# Designing an antibody Fv against a cyanobacterial transcriptional regulator

The target is a transcriptional regulator from Cyanophyceae, possibly a single domain of it: MNNSNAYIELLKSFPPRPITVESELIATQETSDSLLDKGELTPDECDYLNLLGMLVYEYEQTLEPIPDIYGVELLNALI

The starting Fv has heavy (HC) and light (LC) chains, each numbered sequentially: VH: QVQLVQSGAEVKKPGSSVKVSCKASGYSIAYFRMHWVRQAPGQGLEWIGYISPYYGSTEYNQKFKDKATITADESTNTAYMELSSLRSEDTAVYYCARLTLFNAYWGQGTLVTVSS VL: DIQMTQSPSTLSASVGDRVTITCSASSSVSYLHWYQQKPGKAPKLLIYTASNLASGVPARFSGSGSGTEFTLTISSLQPDDFATYYCHQDYSGPWTFGQGTKVEVK

In silico complex, binder last:
Amino acid sequence: MNNSNAYIELLKSFPPRPITVESELIATQETSDSLLDKGELTPDECDYLNLLGMLVYEYEQTLEPIPDIYGVELLNALI
Amino acid sequence: QVQLVQSGAEVKKPGSSVKVSCKASGYSIAYFRMHWVRQAPGQGLEWIGYISPYYGSTEYNQKFKDKATITADESTNTAYMELSSLRSEDTAVYYCARLTLFNAYWGQGTLVTVSS
Amino acid sequence: DIQMTQSPSTLSASVGDRVTITCSASSSVSYLHWYQQKPGKAPKLLIYTASNLASGVPARFSGSGSGTEFTLTISSLQPDDFATYYCHQDYSGPWTFGQGTKVEVK
Repeated sequence: MNNSNAYIELLKSFPPRPITVESELIATQETSDSLLDKGELTPDECDYLNLLGMLVYEYEQTLEPIPDIYGVELLNALI
Repeated sequence: QVQLVQSGAEVKKPGSSVKVSCKASGYSIAYFRMHWVRQAPGQGLEWIGYISPYYGSTEYNQKFKDKATITADESTNTAYMELSSLRSEDTAVYYCARLTLFNAYWGQGTLVTVSS
Repeated sequence: DIQMTQSPSTLSASVGDRVTITCSASSSVSYLHWYQQKPGKAPKLLIYTASNLASGVPARFSGSGSGTEFTLTISSLQPDDFATYYCHQDYSGPWTFGQGTKVEVK
């Protein structure tokens, strides 16, 4: 079965964009959660969900990192 | 920076209840699901359920539906799990976790010991 | 419920060994993750969606597989890698973990 049209309809229903503010993060995560709740995902739905997951992941990488591994490792090295 | 800090270890008698807390910092719990996972001594990980604050709803593994009650308090940015009618087989470390497809943040775990 | 079965349950290995752990699902899953856990610590995400390294995970870790059969590989075991490893599916509720594979010093 050709799923190209179904994937385009997913894109139209919630157009994924790079996340720059918290309200965009929330909307993207809510869309992801709704797909997971549906269950029994088609390959197109999995592709779309993976795209949303990448956007959330990238946004969280831009938050100010306080790498707890650096702090913990430094403390451990001094003790 | 996202951090989940759980309440301390508990020792309980059979038949009692316990409420474990999970305080989040670095984000609002209102906008992401919070999951609970348990690990009995020497055993693997079992998913208990989650709270979805946006929808105001919970989802439970059927095994735990009559055992666990998951709640959240947005004013303190804290999620809770209450275990009722405790039995010795409920002895485990209980974790809260914010799980997304590509990332995971876990609390440090709370040991609940049920003994007479 | 989707059952996740790991093999082996315990694996003895030396530093420098190539380590392979498998995970079999009772039915097809599209989302499979690998966690590392050390005693007294919370699980740590290693691999998400079968083959993608989580942030900060060394390149010696890799994942492969799809459908019902998945593999975690450590190309050259390091002292820090002695731990228990779990596969996890979050594709179909209830979400399930494999029983774990303990990698211990030979």

All structures and binding effects described here come from structure prediction, and none from laboratory measurement.

1. What does HC R98I with LC S92G/W95Y do to the starting design? Computed binding goes up sharply. HC I98 gives up the arginine's salt bridge to target E60, while LC G92 and LC Y95 come within light contact of target L36 and D37, respectively. The binder also shifts, so that HC Y31 reaches target L25, HC F32 rests against E60 and HC Y54 hydrogen-bonds to D33, though HC F102 leaves N50. The gain may come from this new seating, but no single substitution can be credited. This design becomes the baseline, the best so far.

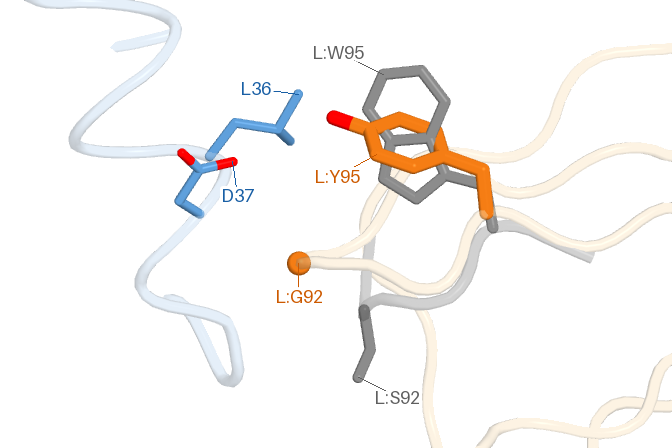
LC S92G/W95Y near target L36 and D37, with the old binder laid onto the new pose, old side chains in gray, new ones in orange and target residues in blue. Each close-up shows one of several predicted models, with close polar atoms joined by dashes; the text counts only contacts that most of the models share.

2. How does the baseline respond to HC R33A with LC Y31F/Y91K? The variant ranks far lower and has no reliable placement on the target. In the baseline, HC R33 forms salt bridges with target D33 and D37, LC Y31 hydrogen-bonds to N50 and the C46 backbone, and LC Y91 lies along G39 and E40. Removing a positive charge from between acidic side chains is a plausible cause, although there are no new contacts to check. The baseline stays.

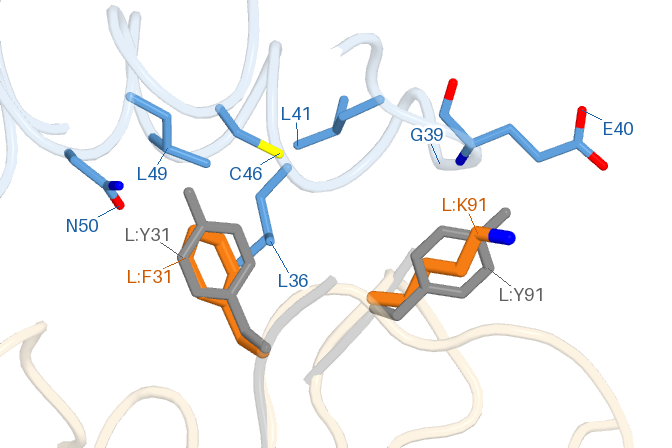
LC Y31F/Y91K laid onto the baseline's pose, with target L36, G39, E40, L41, C46, L49 and N50.

3. What comes of HC I29F with LC Y31F/G92S? The set is predicted to be very harmful, and the complex again cannot be modelled with confidence. In the baseline, HC I29 has no stable contact, LC G92 only grazes target L36, and LC Y31 lies against L36, L49 and N50. These contacts do not explain so large a drop or say which substitution causes it. None is kept.

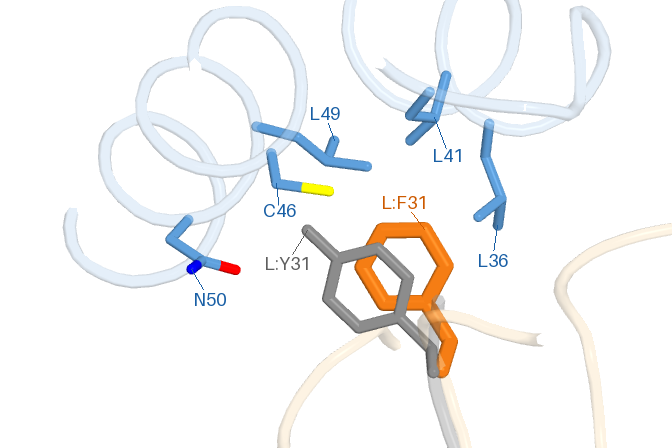
LC Y31F laid onto the baseline's pose, among target L36, L41, C46, L49 and N50.

4. Where does HC Y31F with LC S30A/Y31Q leave the design? Computed binding goes down. HC F31 still covers target E22, L25 and I26 but has no hydroxyl to bond with E22, and LC A30 loses the serine's faint contact with L41. LC Q31 keeps only L49, dropping the tyrosine's contact with L36 and its hydrogen bonds to C46 and N50. A polar, flexible glutamine is probably a poor partner for this leucine-rich patch. The baseline is unchanged.

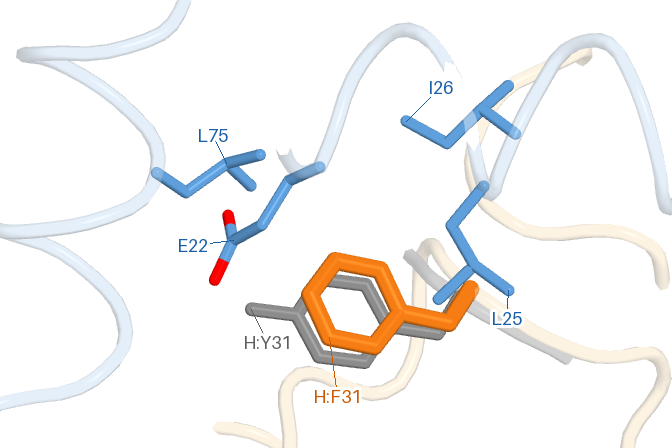
HC Y31F with target E22, L25, I26 and L75, the old binder laid onto the new pose.

5. And LC Y31F/P94I? This pair ranks higher and becomes the baseline. LC F31 gives up the tyrosine's hydrogen bonds and settles against target L36, L41, C46 and L49, a largely nonpolar surface that should suit a bare ring. HC T100 meanwhile loses its hold on target E60. LC position 94 has no stable contact as either proline or isoleucine, but could still affect the shape of its loop. LC Y31F was also part of steps 2 and 3, so its result evidently depends on what accompanies it.

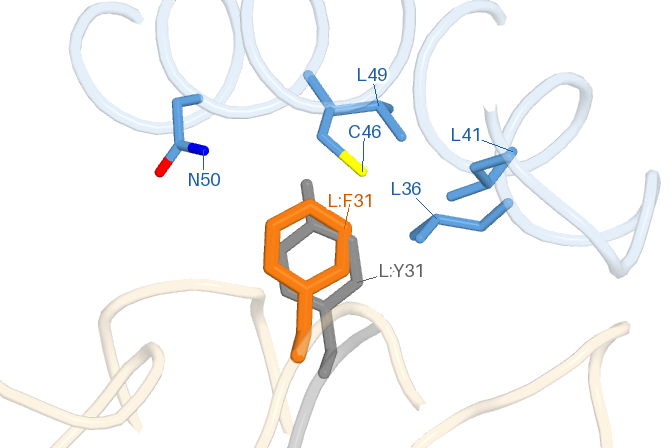
LC Y31F beside target L36, L41, C46, L49 and N50.

6. What happens with HC R33L/Y54V? The pair is computed to be strongly unfavorable, and no dependable pose emerges. In the baseline, HC R33 pairs with target D33 and D37, while HC Y54 hydrogen-bonds to D33 and the E30 backbone. Leucine and valine can offer these groups neither charge nor hydrogen bonds. Together with step 2, this suggests that the acidic patch needs a polar, preferably positive, partner. Both substitutions are dropped.

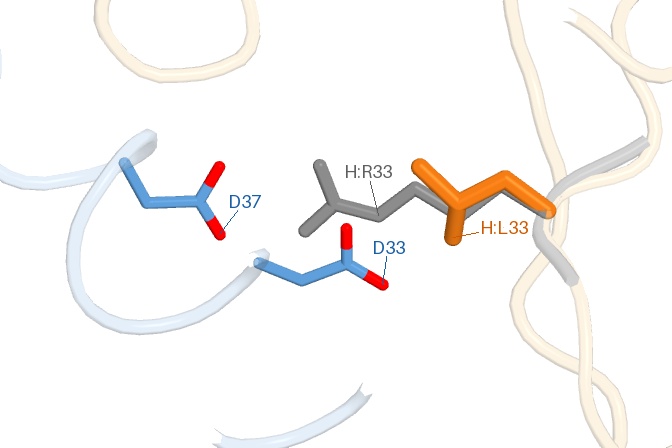
HC R33L laid onto the baseline's pose, next to target D33 and D37.

7. How does HC Y31L/N103L with LC S30T fare? It ranks much lower. HC L31 stays against target E22, L25 and I26 without the hydrogen bond to E22. HC L103 remains near target Y57 and E60, but puts a nonpolar side chain where asparagine bonded to the E60 carboxylate, which may be costly. LC T30 presses on target C46, and both HC L101 and the LC G92 backbone pick up L36, yet these additions do not offset the loss. The baseline holds.

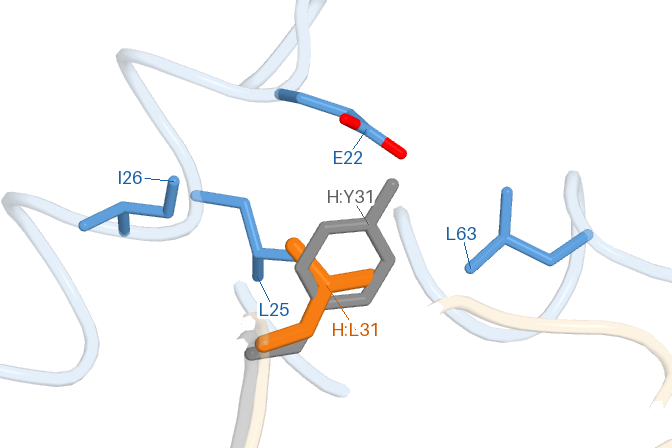
HC Y31L with target E22, L25, I26 and L63.

8. What about HC Y31F/F32Y/R33K, which gives three neighbors similar side chains? Computed binding goes down steeply. HC F31 again lacks the bond to target E22. HC Y32 gains a hydrogen bond to E60 and keeps Q29, but loses the phenylalanine's nonpolar contacts with L25 and V56. HC K33 retains the salt bridge to D37 but not the one to D33, perhaps because lysine lacks arginine's broad charged head. HC N103 also leaves target Y57. Conservative substitutions can add up to a large predicted loss, and these are discarded.

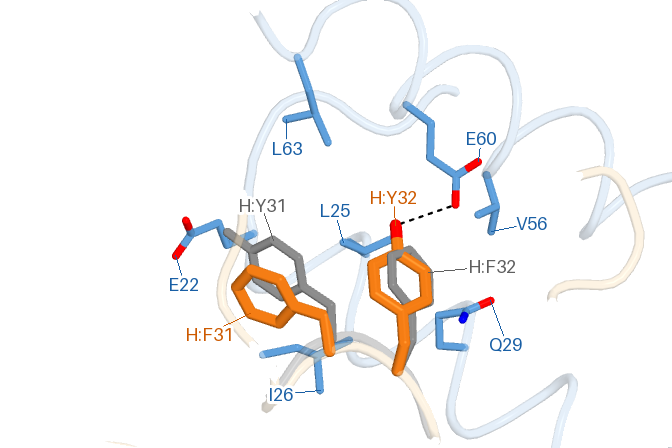
HC Y31F/F32Y with target E22, L25, I26, Q29, V56, E60 and L63.

9. What is the effect of HC G26P/Y105F with LC T49E? The combination is predicted to be strongly harmful. HC P26 gains contact with target L63 and I66, and LC E49 hydrogen-bonds to N50, but HC F105 loses the tyrosine's bond to E60. HC Y54 moves from target E30 and D33 to I26, with HC Y55 taking over E30. The lost bond to E60, a stiffer loop or extra negative charge near an acidic target could each contribute. Nothing is carried forward.

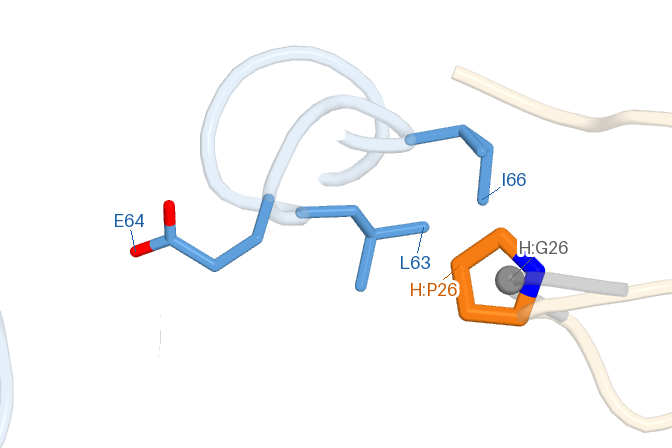
HC G26P near target L63, E64 and I66.

10. How does HC Y50R with LC Y91D compare? It ranks about level with the baseline, which is retained. HC R50 turns a faint contact with target D37 into a salt bridge. LC D91 loses the tyrosine's bond to the E40 backbone and only skims L36, G39, E40 and L41. Nearby, LC D90 and the LC G92 backbone engage target L36, while HC Y31 reaches L63. Gains and losses may cancel, or each may simply be small.

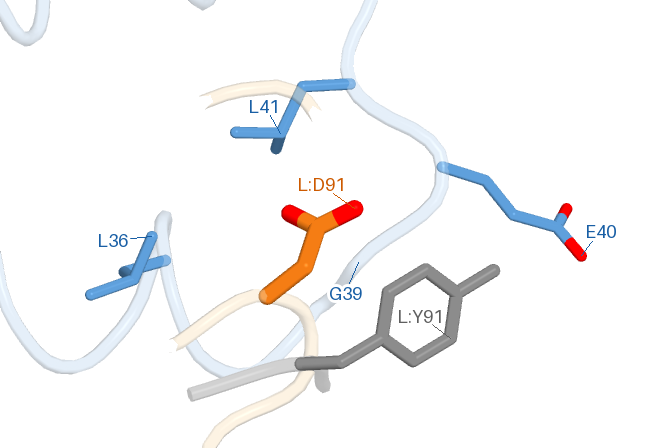
LC Y91D with target L36, G39, E40 and L41.

11. What follows from HC F32S/L101W with LC F31N? The variant ranks far lower, and the binder shifts. HC S32 barely reaches target Q29, where the ring also covered L25, V56 and E60. LC N31 keeps only L36 of its nonpolar patch. HC W101 spreads from target L49 to L36, N50 and G53, HC Y27 bonds to Q29, and HC Y54 and Y55 move as in step 9. Replacing interface phenylalanines with small polar residues is the likeliest cost, and the baseline stays.

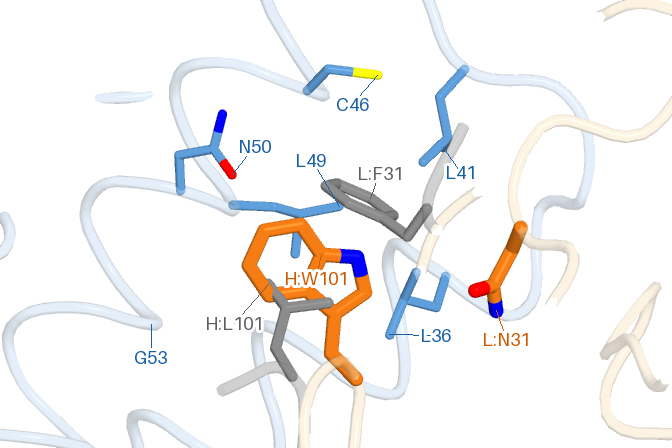
HC L101W and LC F31N with target L36, L41, C46, L49, N50 and G53.

12. What does HC I29F/Y31A/I98R do? Computed binding goes up, and this becomes the baseline. HC R98 restores the salt bridge to target E60 given up in step 1. HC A31 loses E22 but still touches L25 and I26, and in the shifted pose HC S28 takes over the hydrogen bond to E22. HC F29 has no stable contact, like the isoleucine before it. HC Y54 moves from target E30 and D33 to I26, so that move alone seems unlikely to explain steps 9 and 11. The salt bridge and the new seating are both plausible contributors.

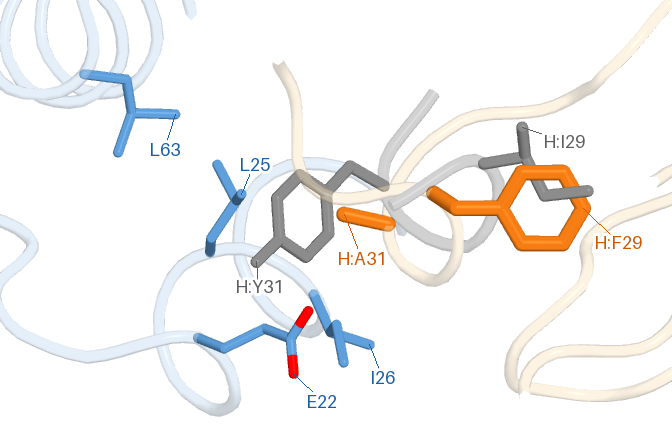
HC Y31A/I29F with target E22, L25, I26 and L63.

13. Does HC L101Y with LC V29I change the picture? The pair is predicted to be harmless but brings no clear gain, so it is not kept. HC Y101 retains target L36 and L49, adds G53 and hydrogen-bonds to N50, while HC F102 reaches Y57. LC I29 brushes target G39 just as valine did. There seems to be room for a ring at HC position 101 without any need for one.

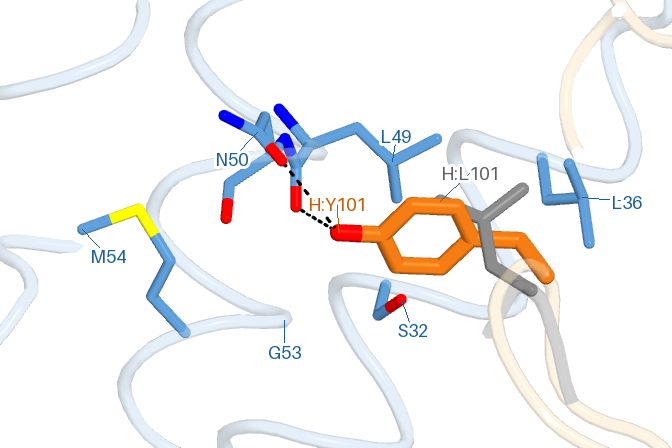
HC L101Y among target S32, L36, L49, N50, G53 and M54.

14. What is the result of HC S28V/R33D/F102T? It is computed to be highly unfavorable, with no trustworthy pose. In the baseline, HC S28 bonds to target E22, HC R33 pairs with D33 and D37, and HC F102 lies over N50 and G53. Valine lacks the hydroxyl, threonine lacks the ring, and aspartate would face target residues of its own charge. That repulsion is a likely cause, though it is not isolated. The baseline remains.

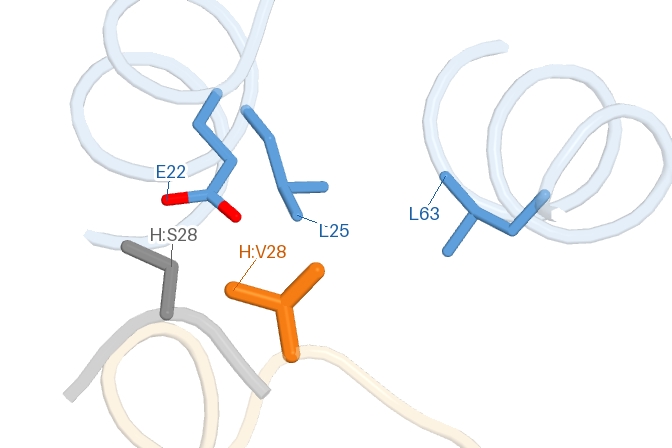
HC S28V near target E22, L25 and L63.

15. How about LC S28P/F31V? Computed binding is essentially unchanged. LC P28 trades a hydrogen bond to target E40 for simple contact. LC V31 keeps L36 but no longer reaches L41, C46 or L49, while HC L101 loses L36 and HC F102 gains M54. Set beside the glutamine and asparagine of steps 4 and 11, this suggests that nonpolar character matters more than size at LC position 31. The baseline keeps its serine and phenylalanine.

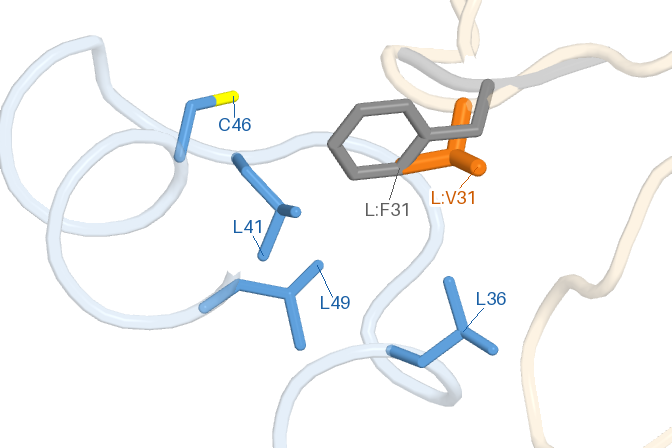
LC F31V with target L36, L41, C46 and L49.

16. Where does HC G26W/L101F with LC S28A land? It ranks about the same and is not adopted. HC W26 finds no stable contact, whereas glycine grazed target L63. HC F101 adds N50 and G53 to L36 and L49, and HC F102 reaches Y57. LC A28 loses the hydrogen bond to target E40. As in step 15, that bond appears dispensable, perhaps because water can replace it.

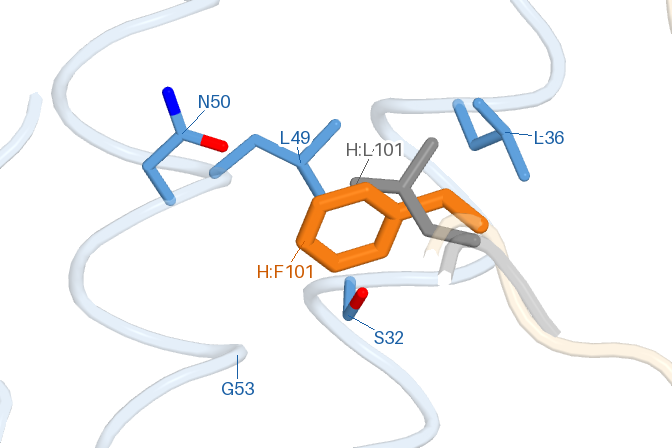
HC L101F among target S32, L36, L49, N50 and G53.

17. What do HC T100G/L101I and LC G92K bring? They are predicted to be harmless, without improving on the baseline, which stays. HC G100 loses a marginal contact with target Q29, HC I101 keeps L36 but not L49, and LC D90 moves off D37. LC K92 makes the same backbone-to-backbone hydrogen bond with target D37 as glycine. That bond needs no particular side chain, which may be why lysine is tolerated.

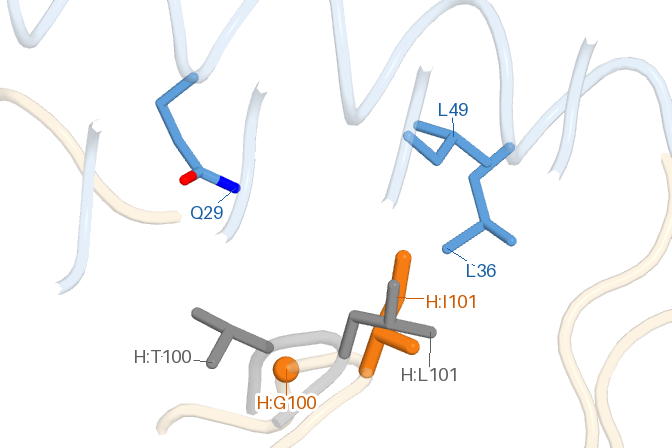
HC L101I/T100G with target Q29, L36 and L49.

18. And what of HC G26L/F102G? Computed binding goes down. HC L26 gains contact with target E60 and L63, but HC G102 loses the ring's contact with N50 and G53, and HC S28 no longer bonds to E22. A glycine in a helix, such as target G53, leaves an open surface that a flat ring can cover. Since HC position 26 accepted tryptophan in step 16, losing the ring is the more probable cause. The baseline is kept.

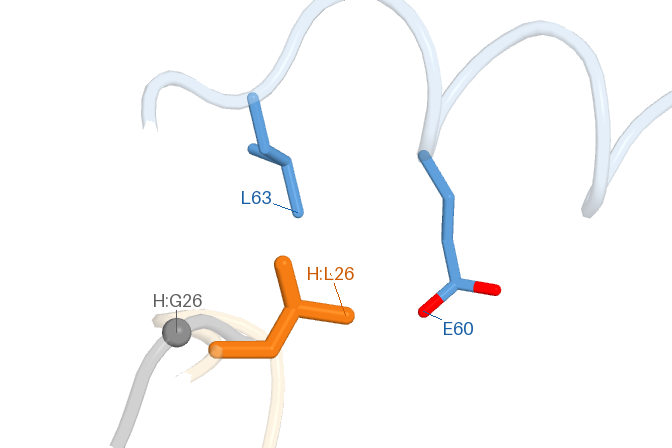
HC G26L beside target E60 and L63.

The best design overall is the one from step 12, which ranks far higher than the start and has a confidently predicted interface. It carries HC I29F/Y31A and LC Y31F/S92G/P94I/W95Y, with HC R98 back as it began.

Its sequence is: VH: QVQLVQSGAEVKKPGSSVKVSCKASGYSFAAFRMHWVRQAPGQGLEWIGYISPYYGSTEYNQKFKDKATITADESTNTAYMELSSLRSEDTAVYYCARLTLFNAYWGQGTLVTVSS VL: DIQMTQSPSTLSASVGDRVTITCSASSSVSFLHWYQQKPGKAPKLLIYTASNLASGVPARFSGSGSGTEFTLTISSLQPDDFATYYCHQDYGGIYTFGQGTKVEVK

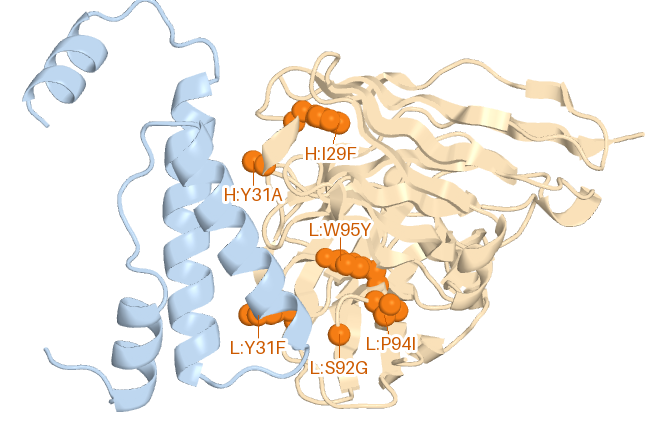
The whole final complex, with the target in pale blue, the binder in pale orange and the side chains that differ from the start as orange spheres.

The predictions favor a binder that meets this target's acidic residues with arginines and hydrogen-bond donors, and covers the surfaces between them with nonpolar side chains. HC R33, paired with target D33 and D37, looks central. Every variant that replaces it ranks far lower, even with lysine, though each also carries other substitutions. Target E60 takes a salt bridge from HC R98 in the best design, and variants that remove the donors HC N103 or HC Y105 beside it fare poorly. At target E22, HC S28 supplies the hydrogen bond while a small HC A31 rests on L25 and I26.

For nonpolar cover, the predictions favor phenylalanine at HC 32, against target L25, Q29 and V56, and at HC 102, over N50 and G53. LC 31 suits a nonpolar residue facing target L36, L41, C46 and L49, with phenylalanine and valine both accepted. HC 101 tolerates leucine, isoleucine, phenylalanine or tyrosine, and LC 28 also has latitude.

The changes to avoid, on these predictions, are neutral or acidic residues at HC 33, polar replacements at HC 32 or LC 31, and loss of the ring at HC 102. Extra contacts at HC 26 or HC 101 bring no computed gain in the combinations tried.